Editing a nanobody against a DUF5105 protein

The starting design is a nanobody that sits on a largely helical patch of a DUF5105 domain-containing protein from Sebaldella. All structures and outcomes here are computer predictions, and binding has not been measured.

Target: MKKLLIFLTMFFLVMSCGKPSSQKAFENRMSDIKSADQIKAKELINSSDSPAVQKFENFYMNFFKKIEYKVLSAEEKGNESVLQVEIKAPNVLEPFIDIFKEGLSLAFSGATEEDMDKFFNDSMNNILESKDLNYMTGTVPVYMVKTDGDWEIDTEKSTDLFVYLTGGLSTFAQQ

Starting nanobody: QVQLQESGGGLVQPGGSLRLSCAASGTNLNQYPMGWYRQAPGKERELVASIYNTNVTSYAESVEGRFTISRDNVKNTLYLQMNSLKPEDTAMYYCRDIADDSWGQGTQVTVSS

Structure prediction before any mutation:
């Protein structure tokens, strides 16, 4: 058992040492996003008991688990790096637009808060489980910048990445 | 406001190719998600292809590998290259600004021997 653990540890260390630091930083950030911080989610539930806020958090926790990616290359030049990342993510923009429009119709028809909560809960749960769920797949540049010794994603340059990370919703964050 | 005008439809034999165009005004195609949709007689309108505010694309499984969505930011025009056309591709094709929910009037594509 100790020999297997030592072997696995040495195997992972060798793989890590073979990667550019900007690539490792990106992969660590993606790992954080996909694993979802359950302690952080629990704190938000306690401080804000809004069912709607909880449903969005739960939706994206499950959404991020469906993202698949692979770093194909990394070109570091000083404090800048460009990764080529193959990525696949659910397309949720159209479902969210449809849910919003139907929600407005229900509200104008006199739906109660209970009716609205049930509608949004059922609708959001159905997006990721739908057999008609569309996926976005492609290879995108991810721009990394080193600031004070730490590599970070350059969010202003990496707009293609955030289309995947939001399931198409990044267009609402612009302007 | 957003105005979309499709063109390039027509009659084509199976295995043929067409290129649809969608000229846009009142929006900037390189900043907003755009899509091609189709509606066959007696069927619901369906997404065929989308392109986001970047080079990210998505395709319906029935057209993947045969159709290519693209845009020309200088001409502010969206394209759909359709290759290896089949009779089941027969439909009215619509351009859409997805976030604004604006639609063109459509262009007919008919695939028949």
């Amino acid at each position: 058992m100790k020999k297997l653990l030592i072997f696995l540890t040495m195997f992972f260390l060798v793989m890590s040492c073979g990667k550019p630091s900007s690539q490792k930083a990106f992969e660590n950030r993606m790992s954080d996003i996909k694993s979802a911080d359950q302690i952080k989610a629990k704190e938000l539930i306690n401080s804000s008991d809004s069912p709607a806020v909880q449903k969005f958090e739960n939706f994206y926790m499950n959404f991020f688990k469906k993202i698949e990616y692979k770093v194909l290359s990394a070109e570091e030049k000083g404090n800048e790096s460009v990764l080529q990342v193959e990525i696949k993510a659910p397309n949720v923009l159209e479902p969210f637009i449809d849910i919003f429009k139907e929600g407005l119709s229900l509200a104008f028809s006199g739906a109660t808060e209970e009716d609205m909560d049930k509608f949004f809960n059922d609708s959001m749960n159905n997006i990721l489980e739908s057999k008609d769920l569309n996926y976005m797949t492609g290879t995108v540049p991810v721009y990394m910048v080193k600031t004070d010794g730490d590599w970070e994603i350059d969010t202003e340059k990496s707009t293609d990445l955030f289309v995947y990370l939001t399931g198409g919703l990044s267009t609402f964050a612009q302007q | 406001q957003v105005q979309l005008q499709e063109s390039g439809g027509g009659l084509v034999q199976p295995g043929g190719s067409l290129r649809l165009s969608c000229a846009a005004s009142g929006t900037n195609l390189n900043q907003y998600p755009m899509g091609w949709y189709r509606q066959a007689p007696g069927k619901e309108r369906e997404l065929v292809a989308s392109i986001y505010n970047t080079n990210v694309t998505s395709y319906a499984e029935s057209v993947e590998g045969r159709f290519t969505i693209s845009r020309d930011n200088v001409k502010n025009t969206l394209y759909l290259q359709m290759n290896s056309l089949k009779p089941e591709d027969t439909a009215m094709y619509y351009c859409r600004d997805i976030a604004d929910d604006s639609w063109g009037q459509g262009t007919q594509v008919t695939v028949s021997s």

Numbering runs sequentially along each chain, without an antibody scheme. The binder's CDR2 loop supplies much of the interface: Y52 hydrogen-bonds to target N91, and V56 nestles among target M136, D160, V163 and Y164. Binder P33 and I98 rest on target L93, binder Y37 hydrogen-bonds to target E94, and binder D101 forms a salt bridge with target K101. Each mutant is compared with the reference, the best design so far.

Q: Binder N53 rests on target T171, and binder T54 on target D160. What does N53->R + T54->G do?

A: Predicted affinity falls sharply, and the model cannot place the binder reliably. Arginine may crowd the site, or glycine may loosen the loop.

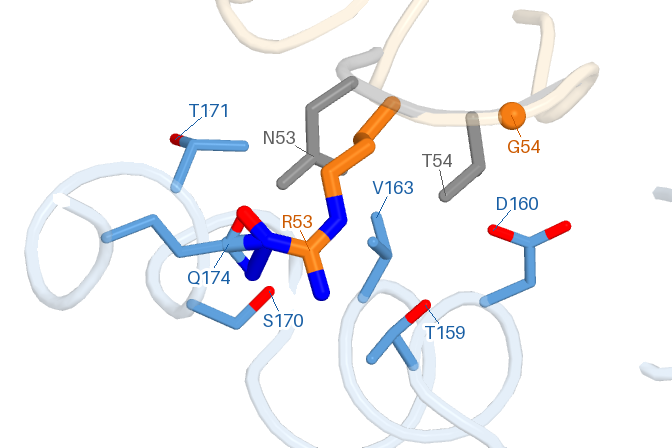
N53->R + T54->G near target D160 and T171, with old side chains gray, new ones orange and target residues blue. In every panel, a dashed line is a polar contact in that particular model; the description keeps to bonds found in a majority of the models.

Q: What about T54->R alone, at that same contact with target D160?

A: Predicted affinity hardly moves, so the edit is not kept. The arginine finds no lasting partner, while binder L47 now touches target E94. The threonine's contact seems dispensable.

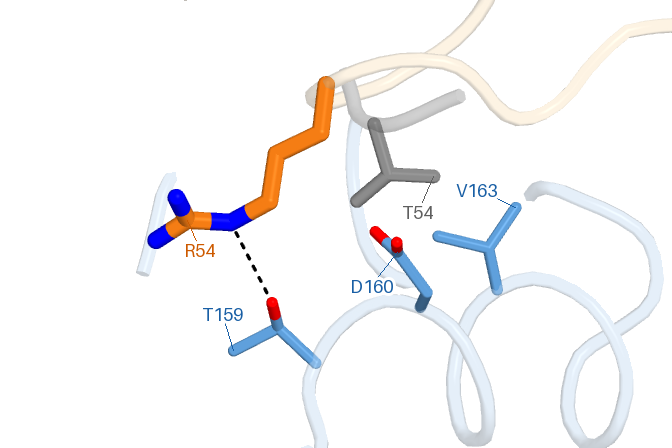
T54->R beside target T159, D160 and V163.

Q: Binder V56 lies against target M136, D160, V163 and Y164, while binder D101 pairs with target K101. How does V56->M + D101->F fare?

A: This mutant is expected to be a much weaker binder. No dependable complex emerges. Methionine may be too long for the valine's niche, and phenylalanine cannot form the salt bridge.

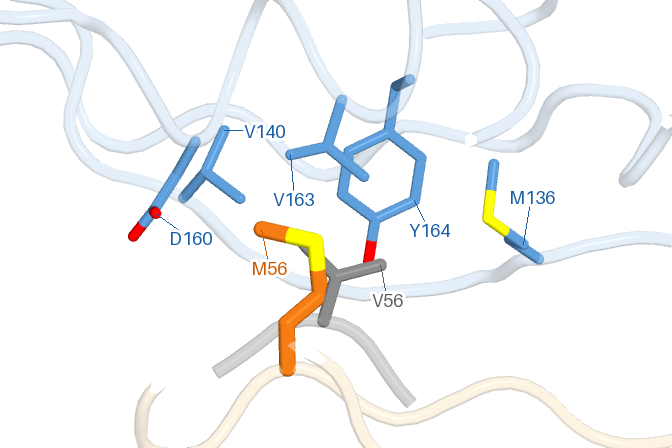
V56->M among target M136, V163 and Y164.

Q: How do those same two contacts respond to V56->L + D101->Y?

A: The predicted effect is strongly negative, with the binder's position uncertain. Leucine stays hydrophobic but changes shape, and tyrosine removes the charge. Either could be responsible.

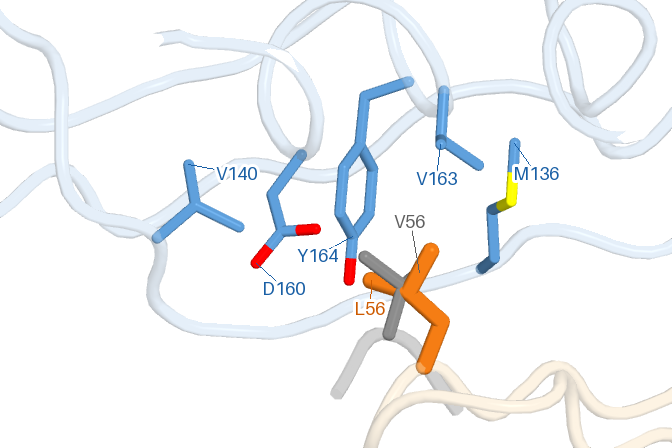
V56->L among target M136, V163 and Y164.

Q: Binder N55 grazes target D160, and binder S58 hydrogen-bonds to the backbone of target Y135 and touches M136. What follows from N55->Y + S58->Y?

A: By the model, the mutant is far less likely to bind. It has no clear docking position, perhaps because large rings do not fit where small polar side chains sat.

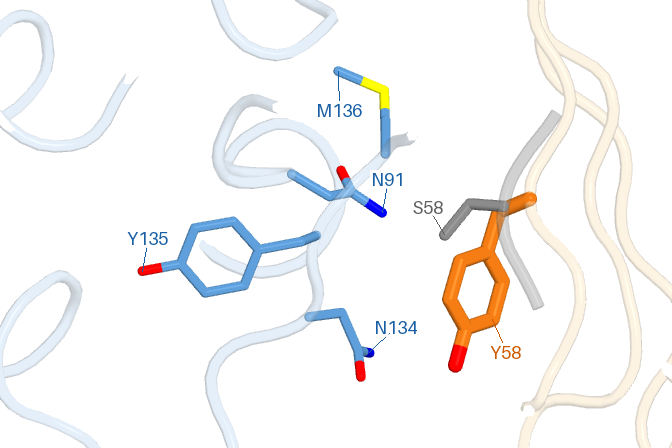
S58->Y near target N134, Y135 and M136.

Q: What happens when N53->G removes the binder side chain resting on target T171?

A: Predicted affinity rises greatly, and this mutant becomes the reference. G53 only brushes target D160 and V163, but the backbones of binder T54 and N55 now hydrogen-bond to D160. Small and flexible, glycine probably lets the loop settle against this acidic side chain. An edit can help through its neighbors' contacts.

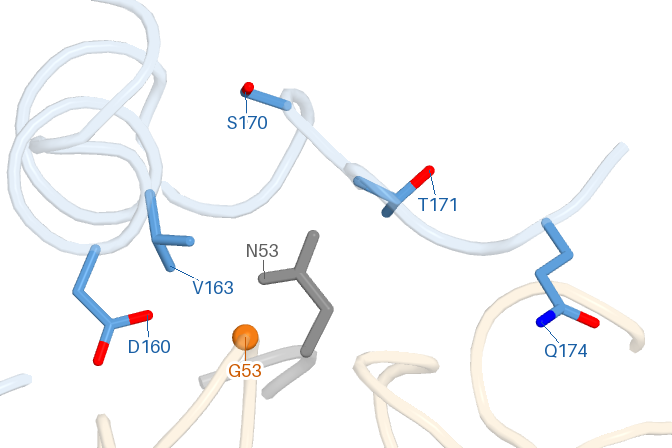
N53->G near target D160, V163 and T171.

Q: Binder Q31 has no consistent partner on the target. What does Q31->L bring?

A: The predicted effect is about neutral, and the reference stands. Leucine only skims target T171 and Q174, probably burying too little surface to matter.

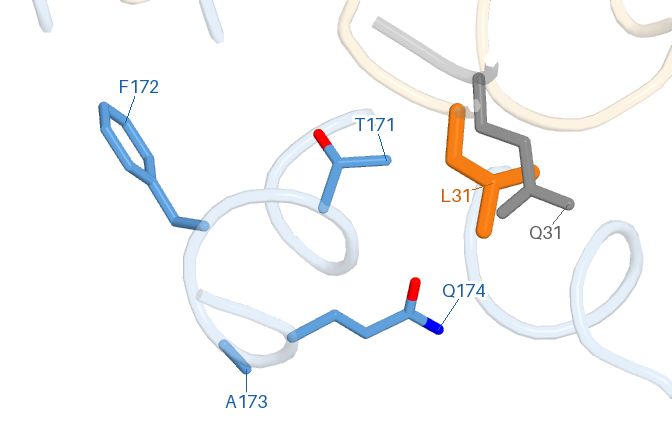
Q31->L near target T171 and Q174.

Q: Binder T54 and N55 now hold target D160 through their backbones. What comes of T54->R + N55->S?

A: Predicted affinity is essentially unchanged, so the pair is set aside. Both backbone bonds persist. R54 adds hydrogen bonds to target T159 and the K157 backbone, and the S55 side chain bonds to target D160. These polar contacts may only repay the cost of shedding water.

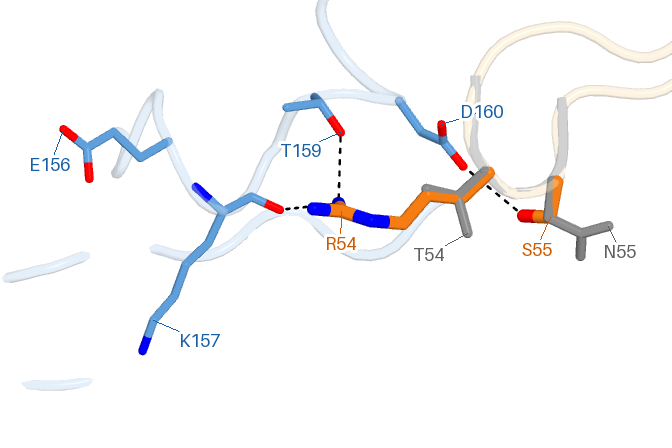
T54->R + N55->S beside target K157, T159 and D160.

Q: Binder Y52 bonds to target N91 and lies against L93, M136, V163 and G168, while binder I98 also touches target L93. What is the effect of Y52->R + I98->L?

A: A far weaker binder is expected, and the model finds no convincing arrangement. A charged arginine probably suits this largely nonpolar surface poorly, though the leucine may contribute.

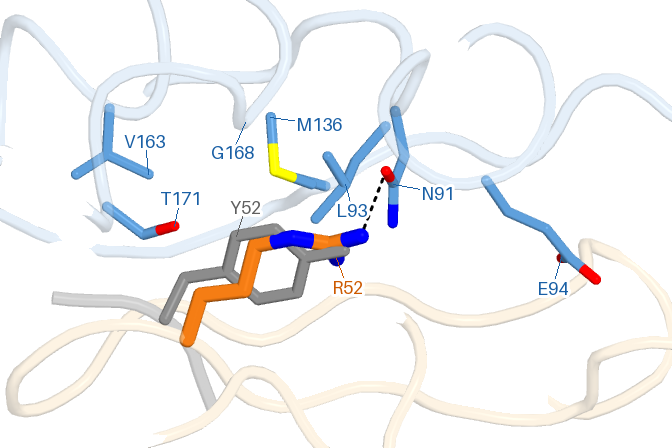
Y52->R among target N91, L93, M136 and V163.

Q: Binder Y32 leans on target Q175, and binder Y52 covers the patch around target L93. How does Y32->P + Y52->D turn out?

A: Predicted affinity drops steeply, leaving no trustworthy placement. Aspartate likely cannot replace the ring's packing, and proline may distort CDR1.

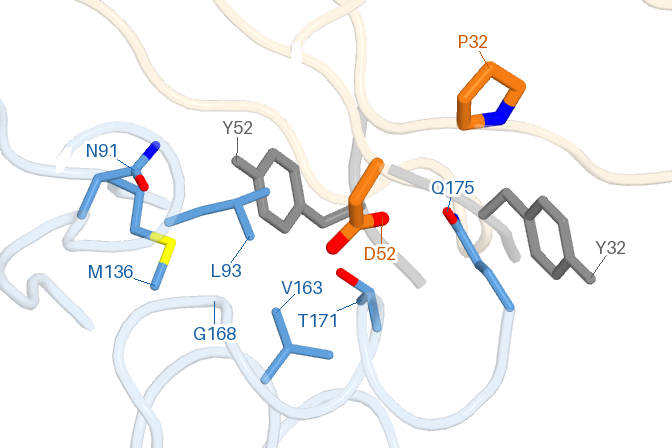
Y32->P + Y52->D with target N91, L93, M136 and Q175.

Q: Binder N30 makes no lasting contact, and the backbone of binder T54 bonds to target D160. What does N30->E + T54->R do?

A: The predicted effect is positive, and both edits join the reference. R54 keeps the backbone bond and hydrogen-bonds to target T159 and the K157 backbone, while binder Q31 also bonds to T159. Since earlier mutants with R54 are neutral, E30 or the combination may matter. E30 has no steady partner, however, so the contacts do not fully explain the gain.

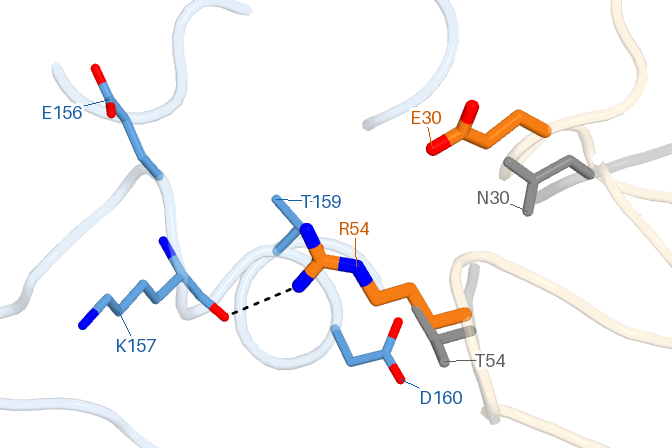
N30->E + T54->R with target K157, T159 and D160.

Q: Binder N55 bonds to target D160 through its backbone, and binder A99 just reaches target L93, I97 and F172. What about N55->S + A99->I?

A: This mutant is expected to be a stronger binder and becomes the reference. S55 adds a side-chain bond to target D160, and I99 presses against target F172 and Q175. Binder Y37 and Y52 gain packing, while binder Q31 loses its bond to target T159. Isoleucine plausibly fills space that alanine left empty, but it is not tested alone.

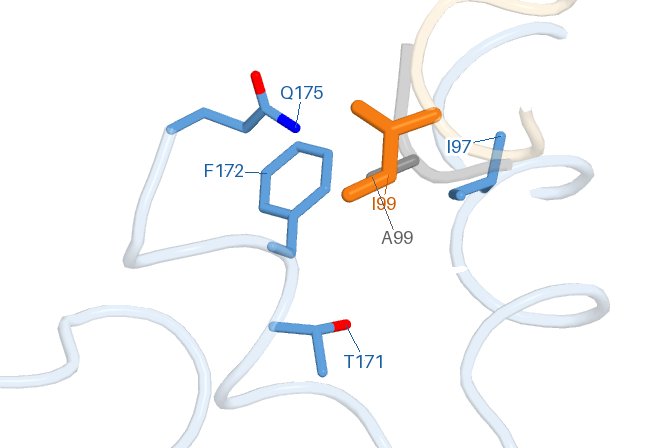
A99->I near target I97, F172 and Q175.

Q: Binder G53 lightly touches target D160, V163 and T171, and binder V56 sits by target M136 and Y164. What results from G53->L + V56->I?

A: The model makes binding much less likely and settles on no reliable complex. Leucine probably undoes the close approach that glycine allows, and isoleucine may overfill the valine's site.

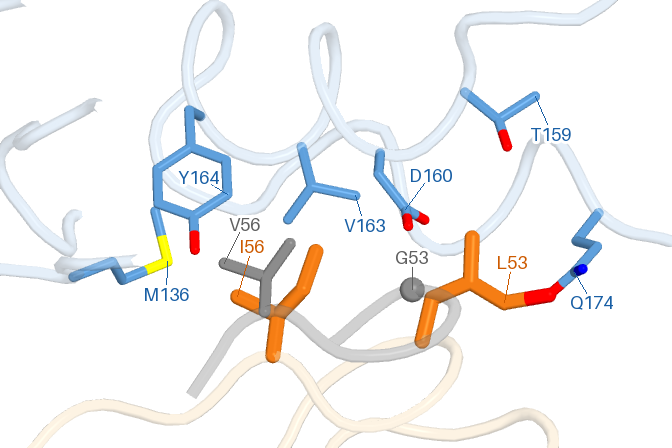
G53->L + V56->I near target M136, D160, V163 and Y164.

Q: Binder P33 rests on target L93 and T171, with binder V56 still in its niche. How does P33->Q + V56->F fare?

A: Predicted affinity falls a long way, and the binding geometry is unresolved. Phenylalanine may be too bulky, while glutamine gives up proline's compact, rigid ring.

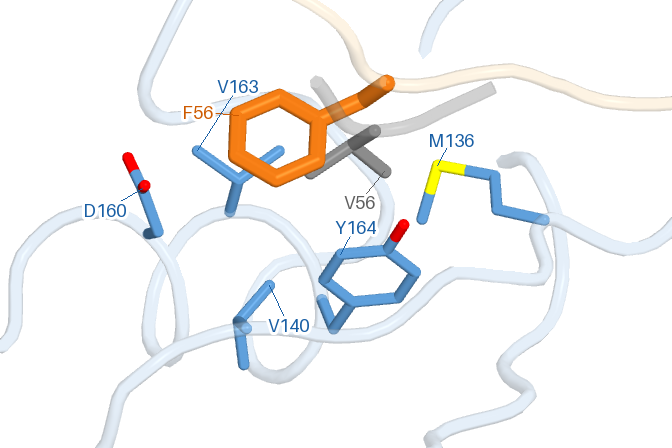
V56->F among target M136, V163 and Y164.

Q: Binder I99 contacts target F172 and Q175, and binder D101 forms its salt bridge with target K101. What does I99->L + D101->L change?

A: The predicted effect is large and negative, so the reference stays. L99 meets target I97 and F172, and L101 touches target K101 without pairing charges. Binder R96 loses a salt bridge to target E94, and binder S58 a hydrogen bond to target N134. New packing by binder L47 and S58 apparently cannot offset these polar losses.

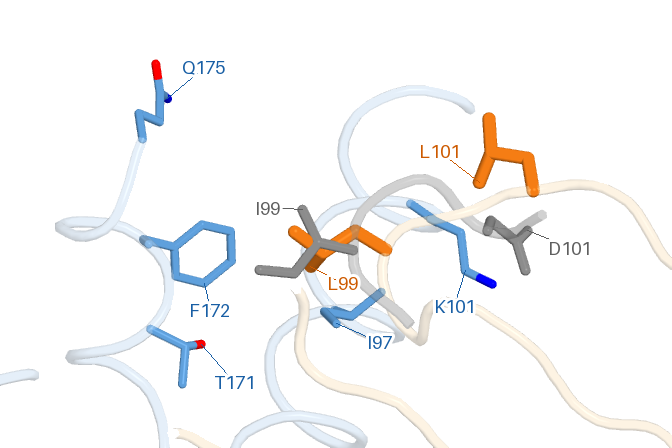
I99->L + D101->L near target I97, K101 and F172.

The best design overall carries N30->E + N53->G + T54->R + N55->S + A99->I and is expected to be a much stronger binder than the start.

Final nanobody: QVQLQESGGGLVQPGGSLRLSCAASGTNLEQYPMGWYRQAPGKERELVASIYGRSVTSYAESVEGRFTISRDNVKNTLYLQMNSLKPEDTAMYYCRDIIDDSWGQGTQVTVSS

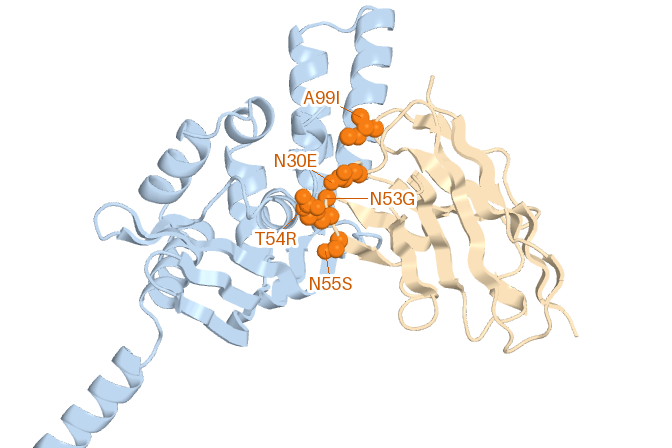
The final complex, with the target pale blue, the binder pale orange and side chains that differ from the start as orange spheres.

For this target, the predictions favor a close-fitting CDR2. Glycine at binder position 53 is the clearest gain, apparently letting the backbone at 54 and 55 grip target D160. Around it, they favor the binder's aromatic Y52 across target N91, L93 and M136, its compact V56 against target V163 and Y164, and small polar side chains at 55 and 58. The favored design also sets nonpolar P33 and I98 on target L93 and I99 on target F172, while binder Y37 and R96 meet target E94 and acidic D101 meets target K101.

The predictions argue against bulk at binder positions 53 and 56, large rings at 55 and 58, charge at 52, and loss of the acid at 101. Each of these warnings comes from paired edits, so the share of any single position remains uncertain.